# Mutating a helical minibinder against a Bacteroidales EVE domain protein

A surface that mixes hydrophobic side chains, charges and exposed backbone asks a binder to cover greasy patches without stranding polar groups. This site on an EVE domain-containing protein from Bacteroidales posed that problem across strands and loops.

Target sequence: MNYNWLVFANKSKCNHAKALQELGYISWRQDRVRFAIGDIVYLFMSNERCVRFKTIVTAANQERGDSAYWNGVAPKDKTFKLELLEEYTGDALSETKLFEHGFHGGRSLQHPMRNNPELFEYIQKQFK

Starting 76-residue minibinder: NALAGLSRQQLEDATSNTRDALALARRKARKLRKEGKDAEADALFAQFKQMILDMLISSFGFTPEQARALFDLVNQ

All structures and binding outcomes here were computed rather than measured.

On the binder's first helix, Asn17 and Arg27 initially hydrogen-bonded to target backbone, while Asp20 and Lys28 formed salt bridges. Its second helix supplied hydrophobic packing through Phe48, Met51, Met55 and Phe60. Each candidate mutated the best design so far and was compared with it.

## Valine in place of Asp20, histidine in place of Lys28

With these mutations, predicted binding deteriorated sharply. Asp20 and Lys28 had formed salt bridges with target Lys54 and Glu83, respectively. Lost charge pairing was a plausible cause, but no reliable complex emerged to show it.

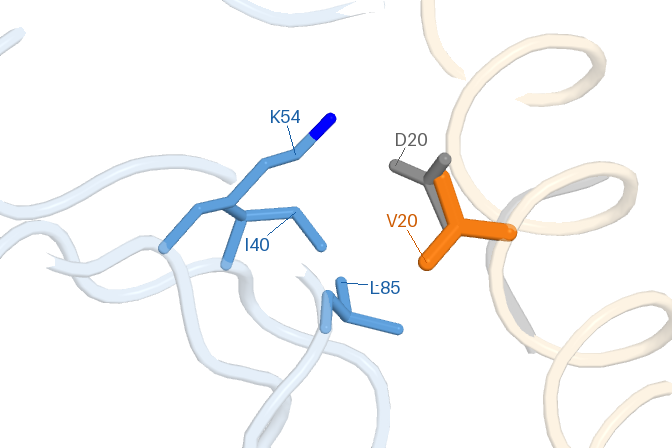
Valine in place of Asp20, overlaid on the earlier pose, with the old side chain gray, the new orange, and target Ile40, Lys54 and Leu85 blue. Here and below, any dashes link polar atoms that lie close in one sampled model; only those that persist from model to model count as bonds in the text.

## Phenylalanine in place of Leu24

The phenylalanine variant lost much of its predicted affinity and could not be placed confidently. Leu24 had rested against target Glu83, where a rigid ring may have been too bulky.

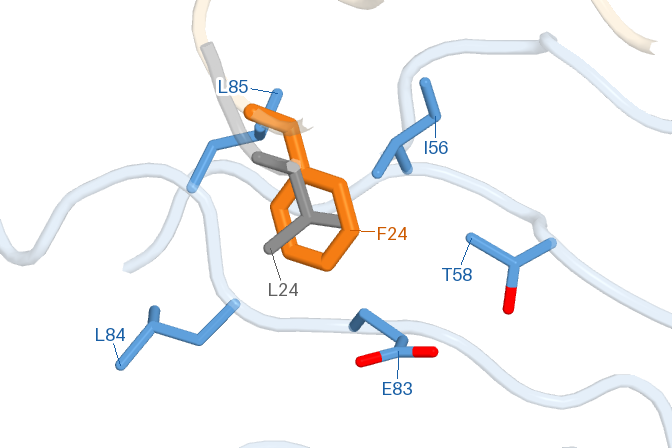
Phenylalanine in place of Leu24, near target Ile56, Glu83 and Leu85.

## Tryptophan in place of Met51

Tryptophan greatly reduced modelled target engagement, leaving the pose uncertain. Flexible Met51 had fitted against target Ile37 and Thr58, a space perhaps unable to hold an indole.

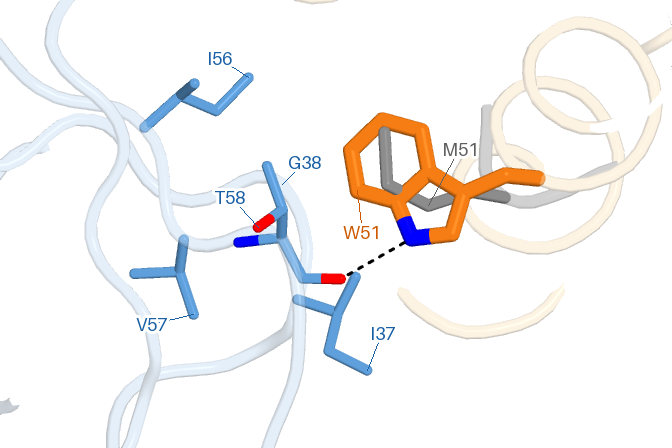
Tryptophan in place of Met51, near target Ile37, Ile56 and Thr58.

## Threonine in place of Met51

With threonine, predicted binding also deteriorated severely, without a dependable pose. This short, polar residue probably could not reproduce methionine's reach toward target Ile37 and Thr58, suggesting that bulk was not the only concern.

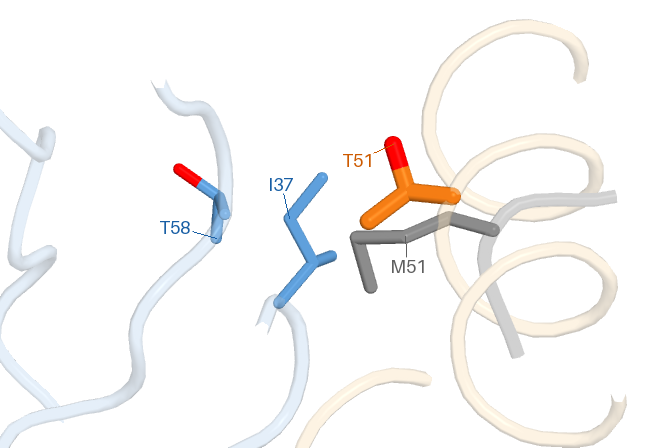
Threonine in place of Met51, beside target Ile37 and Thr58.

## Isoleucine in place of Asp20, methionine in place of Ala21

This double variant lost predicted affinity. Ile20 kept aspartate's contact with target Leu85 but gave up Ile40 and the Lys54 salt bridge. Met21, like alanine, only grazed the target. Elsewhere, binder Asn17 gained a hydrogen bond to target Asn2, while binder Ser59 and Phe60 let go of target Tyr3. Added hydrophobicity apparently did not cover the losses.

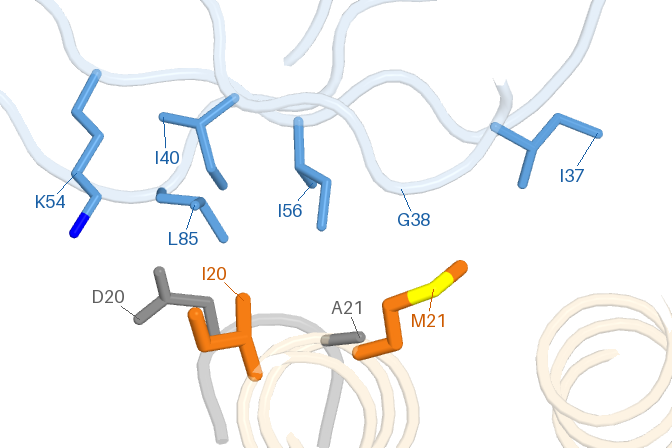
Isoleucine and methionine in place of Asp20 and Ala21, near target Lys54, Ile56 and Leu85.

## Asparagine in place of Asp20, lysine in place of Leu24

Together these mutations strongly reduced computed engagement, and no trustworthy pose emerged. Neutralizing the partner of target Lys54 or losing leucine's packing against target Glu83 could each have contributed.

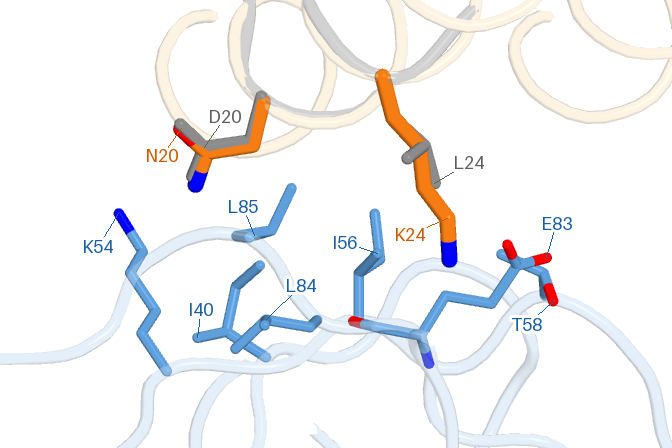
Asparagine and lysine in place of Asp20 and Leu24, overlaid on the earlier pose near target Lys54 and Glu83.

## Valine in place of Arg27

With valine, predicted binding deteriorated. Arg27 had hydrogen-bonded to the backbone of target Leu84, whereas valine, short and lacking a side-chain donor, made no lasting contact. New packing between binder Leu24 and target Leu85 seemingly did not compensate.

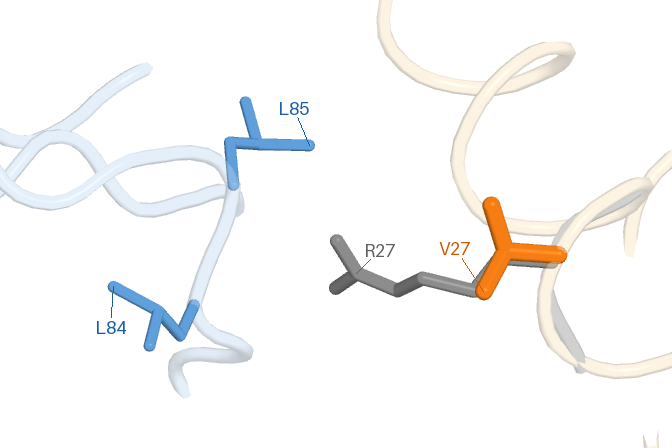
Valine in place of Arg27, near target Leu84 and Leu85.

## Aspartate in place of Ala21, alanine in place of Arg27

This variant suffered a large loss of predicted affinity, and its placement was unresolved. Alanine could not supply arginine's bond to target Leu84, and aspartate may have pushed a charge against hydrophobic target Ile56, which Ala21 had only brushed.

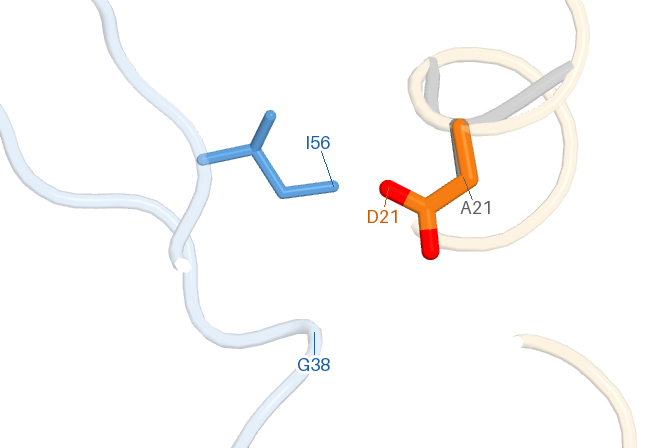
Aspartate in place of Ala21, overlaid on the earlier pose near target Gly38 and Ile56.

## Histidine in place of Asn17

Histidine greatly improved modelled engagement. It kept asparagine's hydrogen bond to the backbone of target Gly38 and added packing against target Tyr3, Asp39 and Ile40. The imidazole probably suited this spot by combining a polar edge with a flat face. His17 was carried forward, the first change to the starting design.

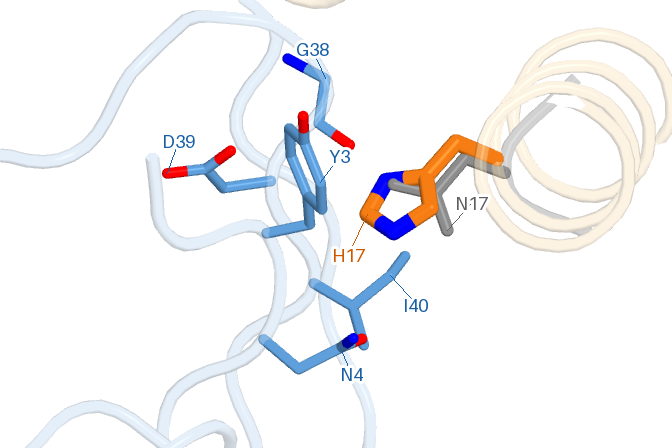
Histidine in place of Asn17, among target Tyr3, Gly38, Asp39 and Ile40.

## Tryptophan in place of Met51, isoleucine in place of Phe60

Relative to the best design so far, this pair's predicted binding deteriorated steeply, with no credible pose. Tryptophan alone had already scored poorly beside target Ile37 and Thr58, so the cost of removing Phe60's ring from target Tyr3 remained unknown.

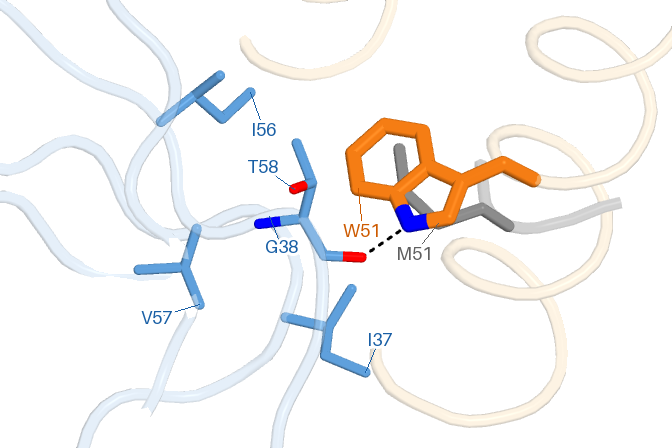
Tryptophan in place of Met51, beside target Ile37, Gly38 and Thr58.

## Tryptophan in place of Phe48, isoleucine in place of Met51

This variant lost substantial predicted affinity and lacked a reliable pose. Both original residues had leaned on target Thr58, and Met51 also on target Ile37. A larger ring beside a branched side chain may have spoiled that fit.

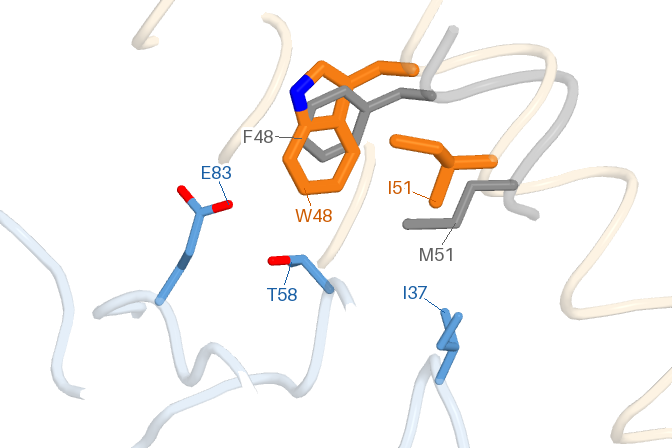
Tryptophan and isoleucine in place of Phe48 and Met51, near target Ile37, Thr58 and Glu83.

## Glutamine in place of His17, tyrosine in place of Met55

These mutations sharply reduced computed engagement. Gln17 exchanged histidine's packing and its bond to target Gly38 for a bond to the backbone of target Tyr3. Tyr55 retained methionine's contact with target Gly38, adding packing against Ile37 and a hydrogen bond to Asp39. Losing histidine plausibly dominated, although tyrosine was never tested alone.

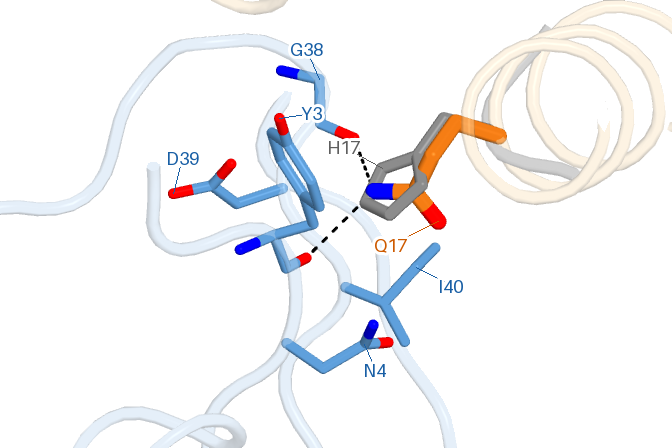
Glutamine in place of His17, among target Tyr3, Gly38, Asp39 and Ile40.

## Isoleucine in place of Ser59

With isoleucine, predicted binding deteriorated greatly. In the best design so far, Ser59 only skimmed target Met1, Tyr3, Ala36 and Ile37, whereas isoleucine packed against all but Ile37. These closer contacts did not explain the loss.

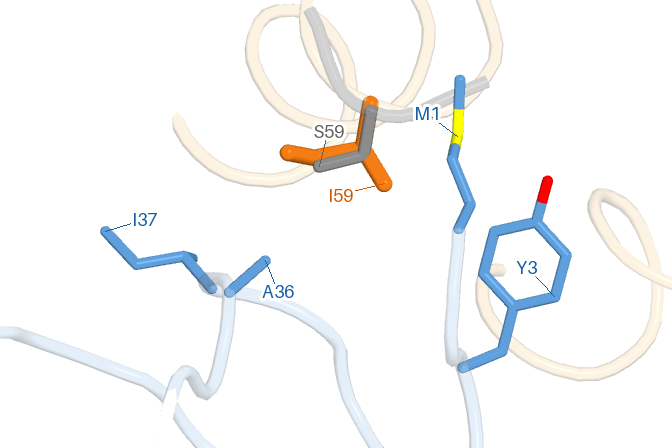
Isoleucine in place of Ser59, near target Met1, Tyr3 and Ala36.

## Arginine in place of Lys34, tyrosine in place of Phe60

This variant gained predicted affinity. Neither residue at binder position 34 made persistent target contact. Whereas Phe60 had lain against target Tyr3, Tyr60 packed against target Met1 and Asn2, hydrogen-bonding to the latter's backbone and side chain.

Binder His17 traded target Tyr3 for Asn2, which binder Met55 also reached, and binder Ser59 formed a backbone-to-backbone hydrogen bond with target Met1. Tyrosine's added hydroxyl seemed the likelier cause, but neither mutation was isolated. Both were carried forward.

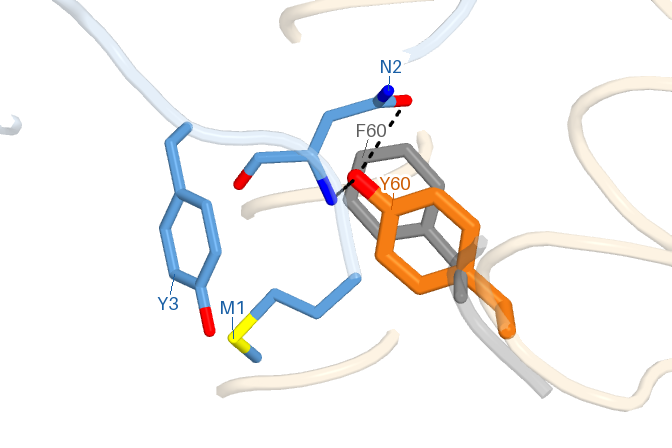
Tyrosine in place of Phe60, beside target Met1, Asn2 and Tyr3.

## Alanine in place of Asp13, tyrosine in place of Phe48

This pair improved modelled engagement. Ala13 settled against target Met1, which aspartate had only grazed. Phe48 had by then been in slight contact with target Thr58 and Glu83; Tyr48 hydrogen-bonded to that glutamate. Binder Gln9 also reached target Met1, while binder Lys28 approached the like-charged target Lys81. A nonpolar neighbour for methionine or a donor for glutamate could each have helped, and both mutations were kept.

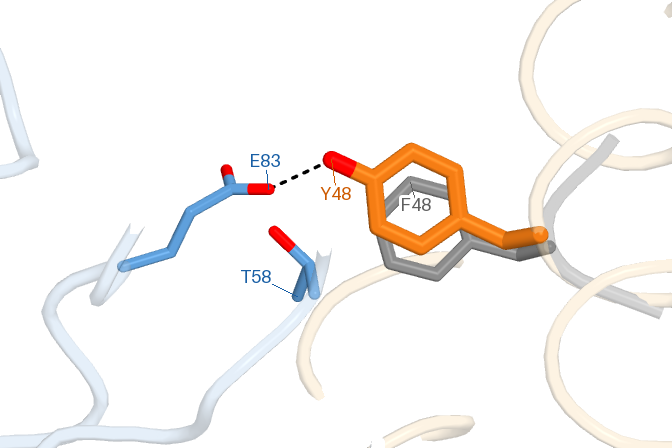
Tyrosine in place of Phe48, near target Thr58 and Glu83.

## Tyrosine in place of Gln9

With tyrosine here, predicted binding stayed about the same. Both side chains packed against target Met1, so the ring apparently added little. Gln9 was retained.

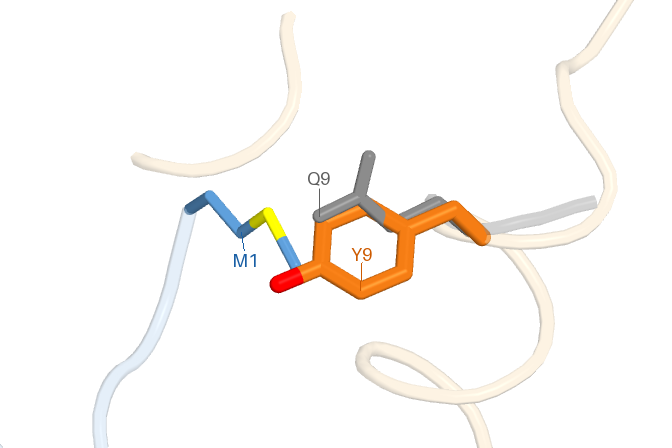
Tyrosine in place of Gln9, beside target Met1.

## The resulting design

The best design overall carried Ala13, His17, Arg34, Tyr48 and Tyr60. Its predicted binding was far better than the starting design's, and its interface was modelled with confidence.

Final sequence: NALAGLSRQQLEAATSHTRDALALARRKARKLRREGKDAEADALFAQYKQMILDMLISSYGFTPEQARALFDLVNQ

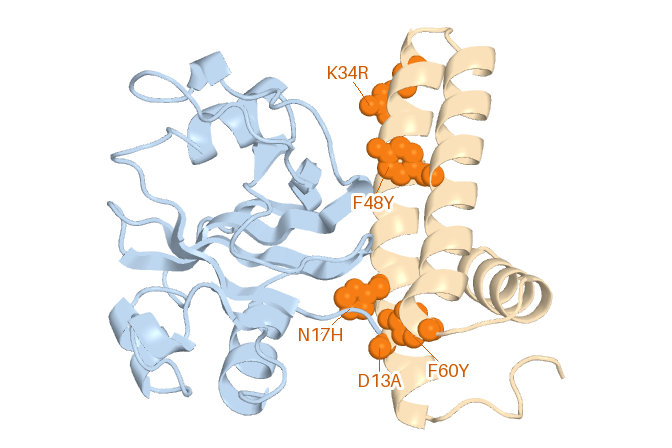
The whole final complex, with the target pale blue, the binder pale orange and the mutated side chains as orange spheres.

## What this target wants from a binder

On the binder's first helix, the predictions favored histidine at 17, packing while bonding to the backbone of target Gly38, and a long donor at 27, reaching the backbone of target Leu84 and Leu85. Leucine suited position 24. Aspartate at 20 and lysine at 28 paired with target Lys54 and Glu83, although both were only replaced in double mutants.

On the second helix, they favored flexible methionine at 51, against target Ile37 and Thr58, and small serine at 59. Paired mutations supported tyrosines at 48 and 60, bonding to target Glu83 and Asn2, along with first-helix alanine at 13 beside target Met1.

The predictions argued against phenylalanine at 24, tryptophan or threonine at 51, isoleucine at 59, and shortening Arg27. Overall, they favored modest changes that preserved packing and supplied hydrogen bonds over added hydrophobic bulk.